Mutating a minibinder against ferrous iron transport protein A

The starting design is a helical minibinder of 90 residues, modelled against ferrous iron transport protein A from Micrococcaceae.

Target sequence: MNRALELLSALPLGTRVVVRYRIEGGSTDVLGGLTARDALGVTVATRAGDVVVALADVQLAKPVPPPPPRRSR

Starting design: GDEDLRELIRRARRLKRRAEREGMSAKEIADEMRRALRESKGAREIIEHGMEFLDIIVDMIKHPTSPKYAVKLILDGIDVFIDAIEDYLR

The two are predicted to dock like this:
């Protein structure tokens, strides 16, 4: 099992991640919250919508630290 | 203060427009964004978050990828950071 798949299986749902995955002609990245996973893939909630990434296509993944909390009034 | 963070947002948005217009490399964009963070007098916790976030994005693009997807990632990262500032200021 590669290091990225180990990470994605272990992170709490809701953790922000960046994931590189294979596409036709190369690779691309998705940045957002890790909101779902199953045996075949993960869902990353991005600014532009949800992206489903097959685990077989994952090449690299890193957690991203959460922003500081919103200031209370 | 808060106006320093608003200026940082404006500077980040100008950088995005320039990057798209001029075809800046991911490295050039990251360098300019890091400079903007270093020069800002905004709240320290936000600036430190921005630096850490940028370092993670830069580390991703050090692994081989096409130049256009590296630029896409860093511009997406800048948008996420702008959202974080706006949420902080709200």
């Amino acid at each position: 099992m590669n290091r990225a798949l180990e990470l994605l299986s272990a992170l709490p749902l809701g953790t922000r991640v960046v994931v590189r995955y294979r596409i036709e002609g190369g690779s691309t990245d998705v940045l957002g919250g890790l909101t779902a996973r199953d045996a075949l893939g993960v869902t990353v909630a991005t600014r532009a919508g949800d992206v489903v990434v097959a685990l077989a296509d994952v090449q690299l993944a890193k957690p991203v630290p959460p922003p500081p909390p919103r200031r209370s009034r | 203060g808060d106006e320093d963070l608003r200026e940082l947002i404006r500077r980040a948005r100008r950088l995005k427009r320039r990057a798209e217009r001029e075809g800046m490399s991911a490295k050039e964009i990251a360098d300019e964004m890091r400079r903007a963070l270093r020069e800002s007098k905004g709240a320290r916790e936000i600036i430190e978050h921005g630096m850490e976030f940028l370092d993670i994005i830069v580390d991703m693009i050090k692994h081989p990828t096409s130049p256009k997807y590296a630029v896409k990632l860093i511009l997406d990262g800048i948008d996420v950071f702008i959202d974080a500032i706006e949420d902080y200021l709200r």

The binder lays its third and fourth helices across the target's strands and along a tail rich in proline and arginine. All structures and binding outcomes here are computed, and none has been measured. Each variant is compared with the parent sequence, the best design up to that point.

The binder's Ile56, in the third helix, rests against the target's Lys62, Val64 and Pro65. Is Ile56 to Phe a neutral change for binding?

Prediction: Yes, about neutral. The ring also reaches target Val18 and Pro63, but binder Phe53, Asp59 and Met60 each give up some packing, which may cancel the gain. Ile56 stays.

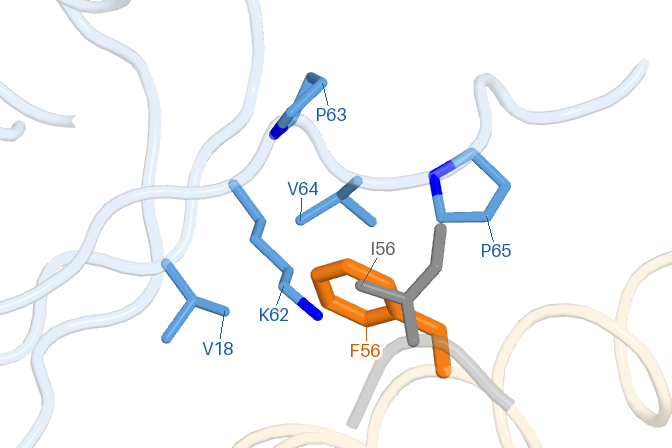
Ile56 to Phe near target Val18 and Lys62 to Pro65, with the old side chain gray, the new one orange and target residues blue. Here and below, any dashes link polar atoms that lie close in one sampled model; the description keeps to bonds found in a majority of the models.

The next variant pairs Ile56 to Met with Tyr88 to Thr. Tyr88, in the fourth helix, packs and hydrogen bonds with target Arg71. Does the binder become less sticky?

Prediction: Yes, much less. Met56 trades target Lys62 for Val18, while Thr88 loses Arg71 and only grazes the tail. A loosened hold on the tail could explain it, though either mutation may contribute. Both are dropped.

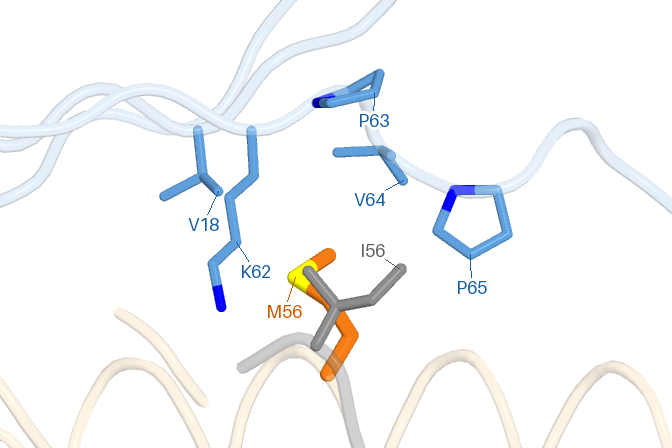
Ile56 to Met beside target Val18, Lys62, Val64 and Pro65.

Binder Thr65, in the loop between these helices, touches target Arg20. What does Thr65 to Ile do to affinity?

Prediction: It raises it. Isoleucine keeps Arg20 and extends to target Ser27 and Thr28. It branches like threonine but is larger and nonpolar, so it probably covers this strand surface better. Ile65 joins the parent sequence.

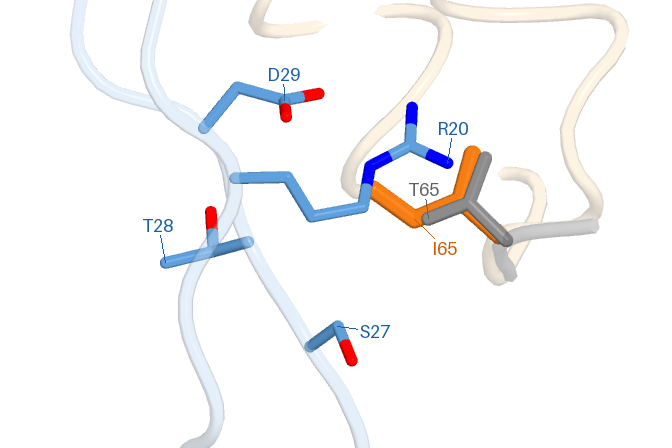
Thr65 to Ile beside target Arg20, Ser27 and Thr28.

In this parent, binder Asp2 in the first helix forms a salt bridge with target Arg73, and Glu52 in the third lies on target Pro65. Are Asp2 to Gly and Glu52 to Pro together enhancing, neutral or detrimental?

Prediction: Detrimental. The salt bridge disappears and Pro52 hardly meets Pro65. Proline lacks the backbone hydrogen a helix needs, making it a plausible but unproven culprit. Neither is kept.

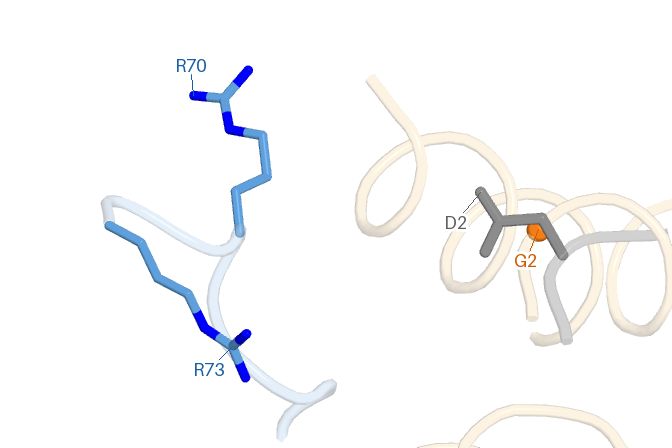
Asp2 to Gly near target Arg70 and Arg73.

Binder Met60, late in the third helix, nestles among target Val18, Arg20, Leu60 and Lys62, while Ile65 covers Arg20, Ser27 and Thr28. Should a variant with Met60 to Trp and Ile65 to Thr be a priority?

Prediction: No, expected binding falls sharply. Trp60 reaches more of the target and hydrogen bonds to Asp29, but Thr65 gives back the earlier gain, and packing is lost at binder Glu45, Phe53 and Ala84. The bulky ring may shift how the helices sit. The parent stands.

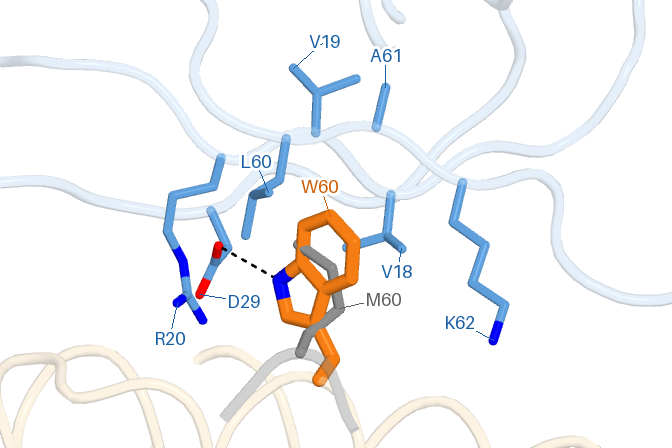
Met60 to Trp among target Val18, Arg20, Asp29, Leu60 and Lys62.

On the binder's fourth helix, Leu73 contacts target Val18 and Asp29, and Asp79 leans on target Arg47. Do Leu73 to Arg and Asp79 to Gln leave affinity intact?

Prediction: No, it drops steeply, and no reliable bound arrangement emerges. There are no contacts to interpret, but placing a charge against valine and removing an acid beside arginine could both be costly. Both are discarded.

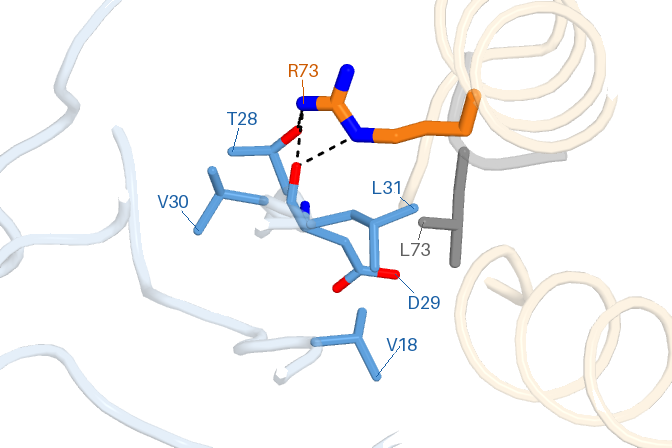
Leu73 to Arg with target Val18, Asp29 and Leu31.

Another variant combines Leu73 to Ala, at that same Val18 and Asp29 site, with Leu89 to Tyr, where the leucine has no steady target contact. Is this pair neutral?

Prediction: No, it is strongly detrimental. Tyr89 finds target Arg71, but Ala73 loses Val18 and scarcely reaches Asp29. A gap left by the small side chain is a likely cause, though it is not isolated. Neither carries forward.

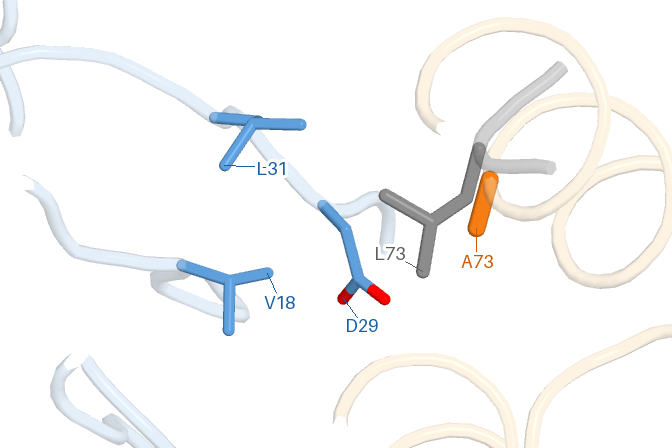
Leu73 to Ala facing target Val18, Asp29 and Leu31.

Binder His49, in the third helix, lies along target Pro65, Pro67 and Pro68. Does His49 to Tyr make the binder less sticky?

Prediction: No, it becomes stickier. Tyrosine keeps those prolines and adds Pro66. Aromatic faces stack well against proline rings, and the larger one probably fits this stretch better. Tyr49 enters the parent sequence.

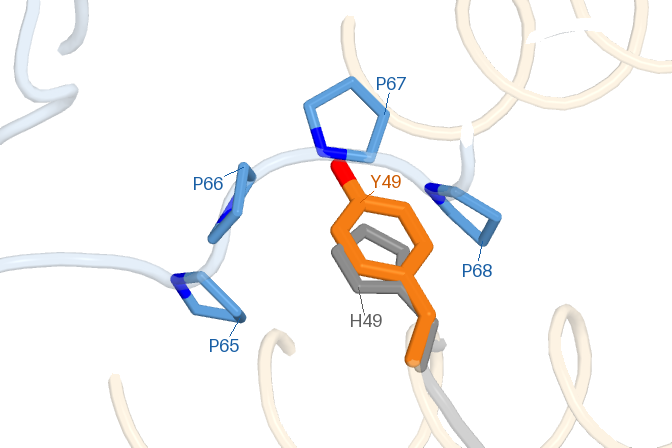
His49 to Tyr along target Pro65 to Pro68.

Binder Glu52 still touches target Pro65, and Ile56 now contacts Lys62 and Val64. What do Glu52 to Ile and Ile56 to Phe do to affinity?

Prediction: They reduce it. Ile52 keeps Pro65 and Phe56 spreads out as before, but binder His63 loses its hydrogen bond to target Arg20 and Ile65 slips off Ser27. Phe56 alone was about neutral in an earlier parent, which suggests a problem with Ile52 or the combination. Both are set aside.

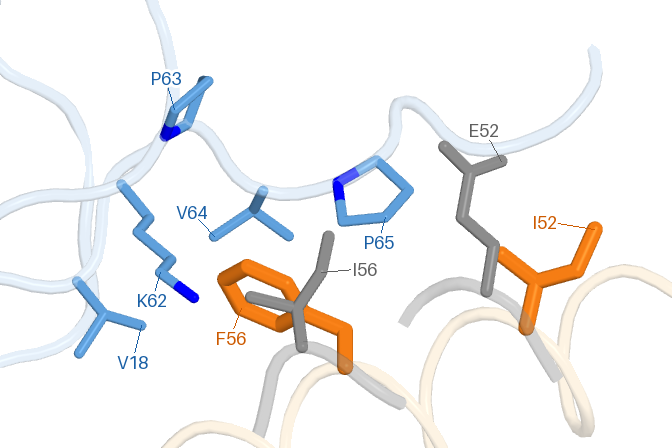
Glu52 to Ile and Ile56 to Phe near target Val18 and Lys62 to Pro65.

Arg90, the binder's last residue, just brushes target Arg70. Is Arg90 to Gln enhancing, neutral or detrimental?

Prediction: Roughly neutral. Glutamine makes no lasting contact. Removing a positive charge near arginines sounds helpful, but this end may be too loosely engaged for it to matter. Arg90 remains.

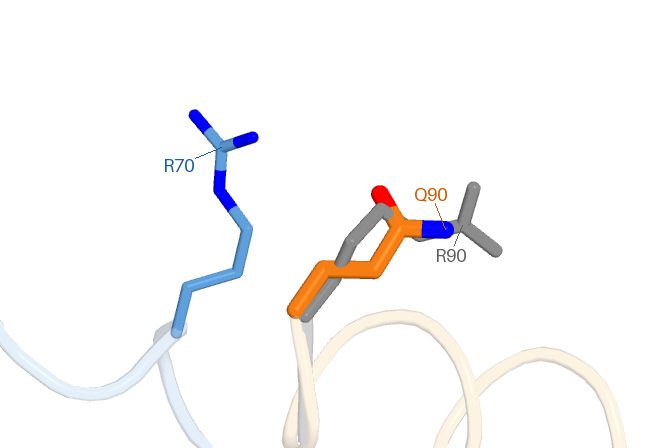
Arg90 to Gln near target Arg70.

Early in the fourth helix, binder Tyr69 packs against target Ile23 and Thr28; near its end, Asp87 grazes target Arg70. Are Tyr69 to Glu and Asp87 to Tyr worth prioritizing?

Prediction: Yes, expected binding rises. Glu69 hydrogen bonds to Thr28, and Tyr87 settles on target Pro69 and Arg70. New hydrogen bonds involving backbone also link binder Lys72, Tyr88 and Leu89 to target Asp29, Arg71 and Arg73, respectively. The helix seems better anchored at both ends, though the credit cannot be divided. Both join the parent sequence.

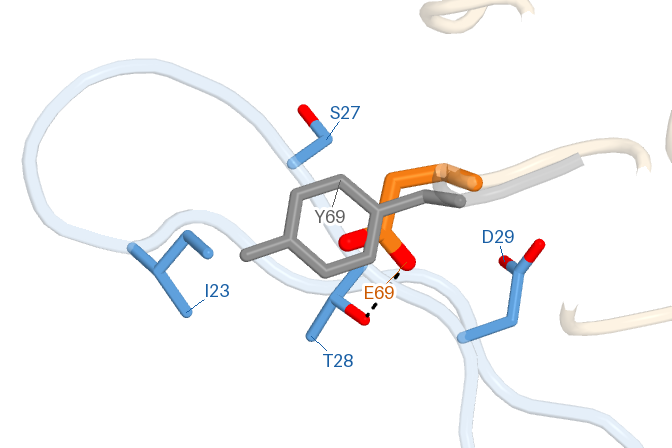
Tyr69 to Glu beside target Ile23, Ser27, Thr28 and Asp29.

Binder Leu73 continues to sit on target Val18 and Asp29. Does Leu73 to Tyr leave affinity intact?

Prediction: No, it falls a long way. Tyrosine touches the same residues, but binder Ile65, Glu69 and Lys72 lose contacts with target Ser27, Thr28 and Asp29. The ring probably fits poorly and pushes its neighbors off the strand. Leu73 stays.

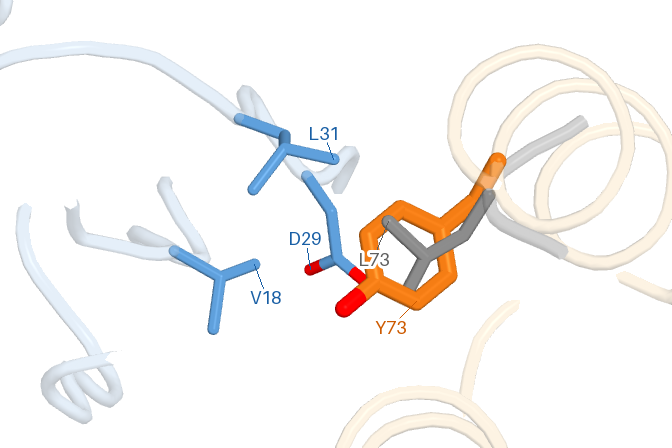
Leu73 to Tyr against target Val18, Asp29 and Leu31.

Binder Glu45, in the third helix, now only skims target Pro68. Is Glu45 to Ile a neutral change?

Prediction: Yes, essentially. Isoleucine does pack against Pro68, but a small patch at the rim of the interface may add too little to matter. The parent is unchanged.

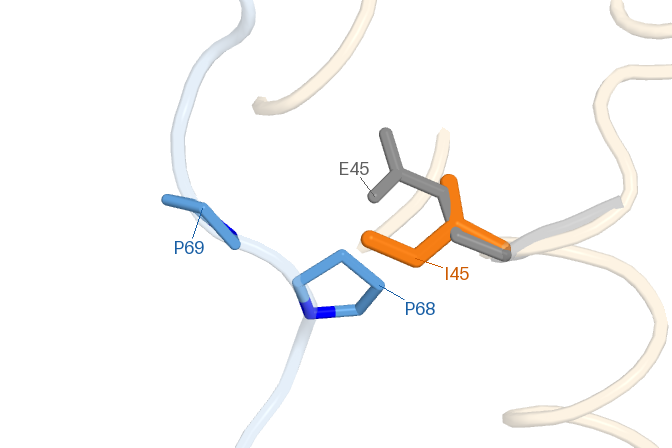
Glu45 to Ile near target Pro68 and Pro69.

Binder Tyr88 lies against target Arg71, and their backbones share a hydrogen bond. Does Tyr88 to Ile make the binder less sticky?

Prediction: Yes, less sticky. Isoleucine contacts target Pro68 instead of Arg71, and binder Tyr87 loses Pro69. As with threonine earlier, a shorter, branched side chain seems unable to hold the tail in place. Tyr88 is retained.

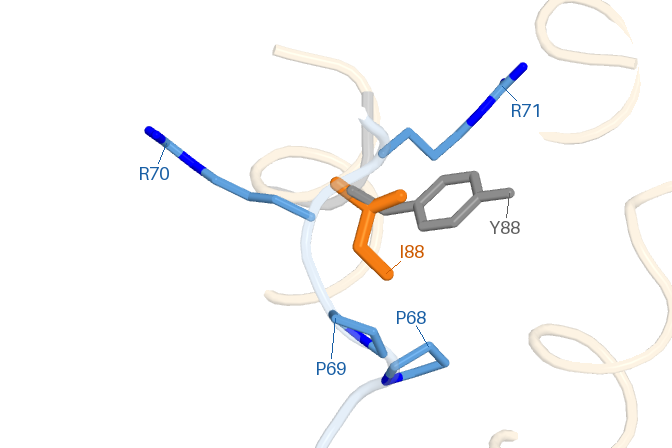
Tyr88 to Ile beside target Pro68 to Arg71.

The binder's loop residue Pro64 lightly touches target Arg20, while Asp79 forms a salt bridge with target Arg47. What do Pro64 to Leu and Asp79 to Glu do to affinity?

Prediction: They lower it. Leu64 makes a backbone hydrogen bond to Arg20 and Glu79 keeps the salt bridge, but binder Ile65 loses Ser27 and Leu89 loses its bond to Arg73. Without proline the loop may be floppier, though the contacts do not settle the cause. Neither is adopted.

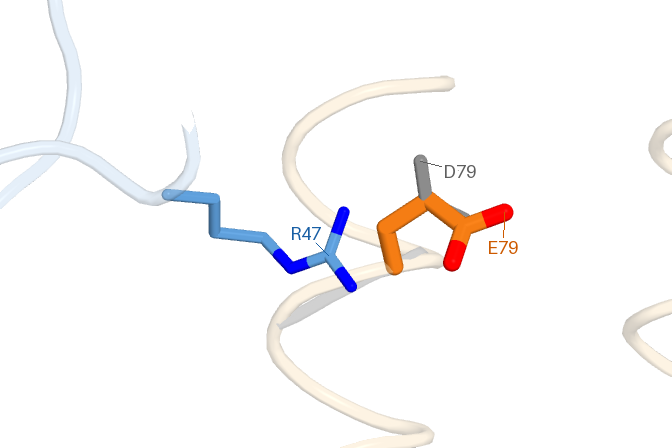
Asp79 to Glu opposite target Arg47.

Binder Ile65 covers target Arg20, Ser27 and Thr28, with Leu73 nearby on Val18 and Asp29. Are Ile65 to Tyr and Leu73 to Met enhancing, neutral or detrimental?

Prediction: Strongly detrimental. Tyr65 abandons Ser27 and Thr28 for a hydrogen bond to Asp29, and Met73 extends to target Leu31. Either could disturb the fit, although every variant replacing Leu73 has fared much worse. The parent stands.

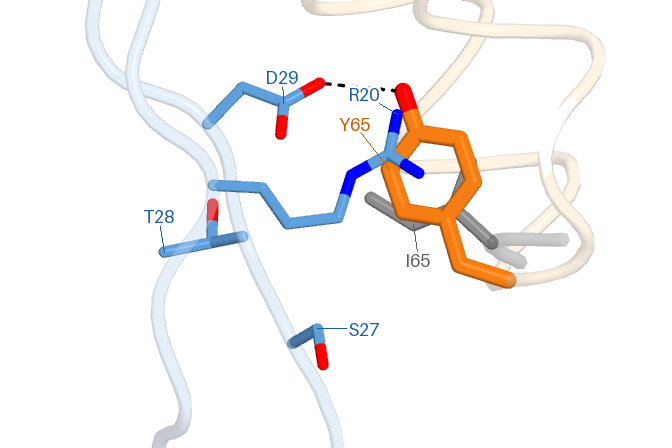
Ile65 to Tyr near target Arg20, Ser27, Thr28 and Asp29.

Binder Asp76, midway along the fourth helix, makes slight contact with target Leu31. Does Asp76 to Asn deserve priority?

Prediction: Not particularly, as expected binding is about the same. Asparagine grazes Leu31 and Arg47, and binder Lys72 loses its bond to Asp29. The charge here appears to matter little. Asp76 stays.

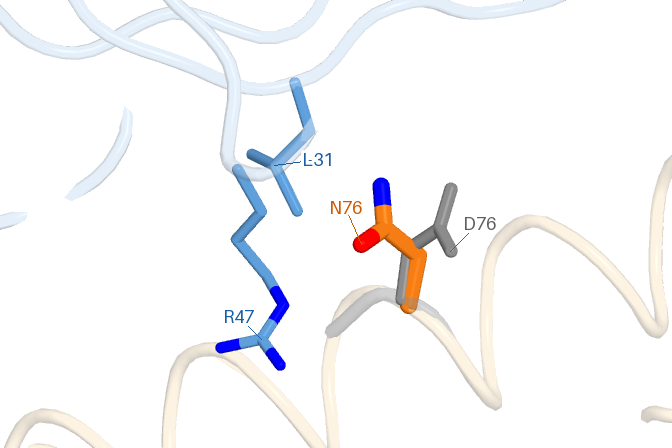
Asp76 to Asn near target Leu31 and Arg47.

Binder Tyr87 rests on target Pro69 and Arg70. Does Tyr87 to Trp leave affinity intact?

Prediction: Yes, more or less. Tryptophan keeps Arg70 but loses Pro69, and binder Leu89 lets go of Arg73. Perhaps the broader ring compensates along the arginine. Tyr87 is kept.

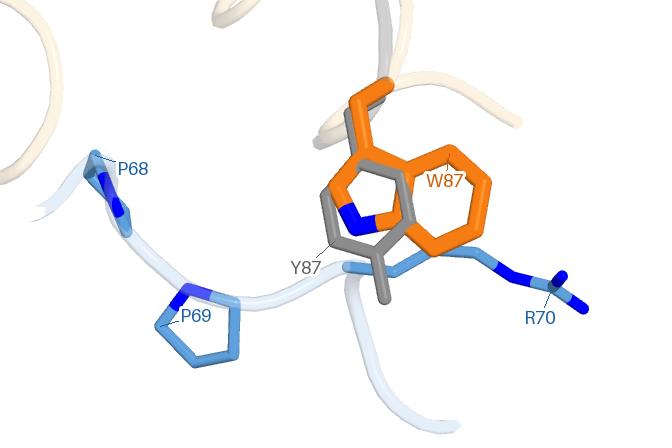
Tyr87 to Trp beside target Pro68, Pro69 and Arg70.

Binder Asp2 now forms its salt bridge with target Arg71. Is Asp2 to Gly, on its own, neutral?

Prediction: Yes, close to neutral. Glycine hardly contacts Arg71, and binder Leu89 packs there instead. The bridge looks dispensable, which points toward Pro52 in the earlier paired loss, although the parent differed. Asp2 remains.

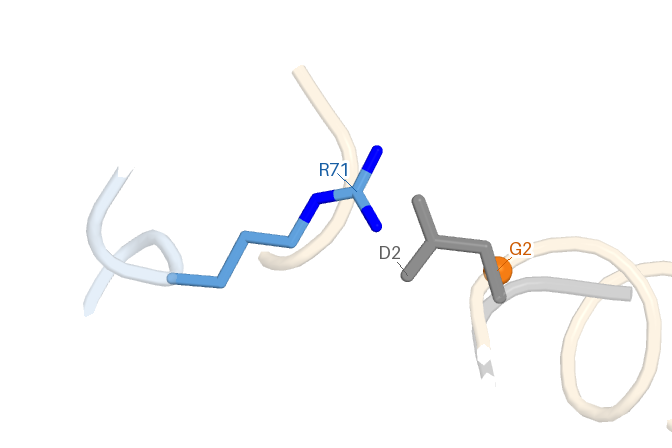
Asp2 to Gly near target Arg71.

The best design overall carries His49 to Tyr, Thr65 to Ile, Tyr69 to Glu and Asp87 to Tyr. It is predicted to bind far better than the starting design, with a confidently modelled interface.

Final design: GDEDLRELIRRARRLKRRAEREGMSAKEIADEMRRALRESKGAREIIEYGMEFLDIIVDMIKHPISPKEAVKLILDGIDVFIDAIEYYLR

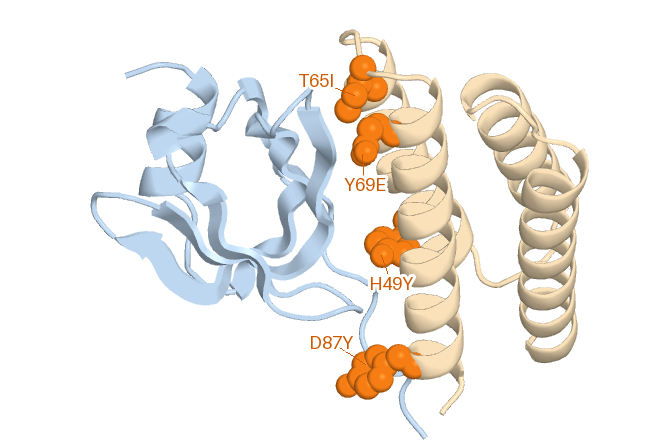
The final complex, with the target pale blue, the binder pale orange and side chains that differ from the start as orange spheres.

On this target's strands, the predictions favor nonpolar side chains of moderate size: binder Leu73 against Val18 and Asp29, Ile65 across Arg20, Ser27 and Thr28, and Met60 between Val18 and Lys62. Along the target's tail they favor aromatics, with Tyr49 on the prolines and Tyr88 on Arg71. Glu69 at target Thr28 and Tyr87 at Pro69 and Arg70 are favored as a pair, and tryptophan serves about as well at 87. Binder Phe53 on Leu31 and Val64, and Asp79 and Asp83 opposite Arg47, complete the modelled interface, though their contributions were not isolated.

The predictions argue against replacing Leu73 or shortening Tyr88 and, less directly, against bulky rings at binder positions 60 and 65 or proline within the third helix. The mutations tried alone at the peripheral positions 2, 45, 76 and 90 change little. Extra contacts tend to bring no predicted benefit when neighboring residues lose their own.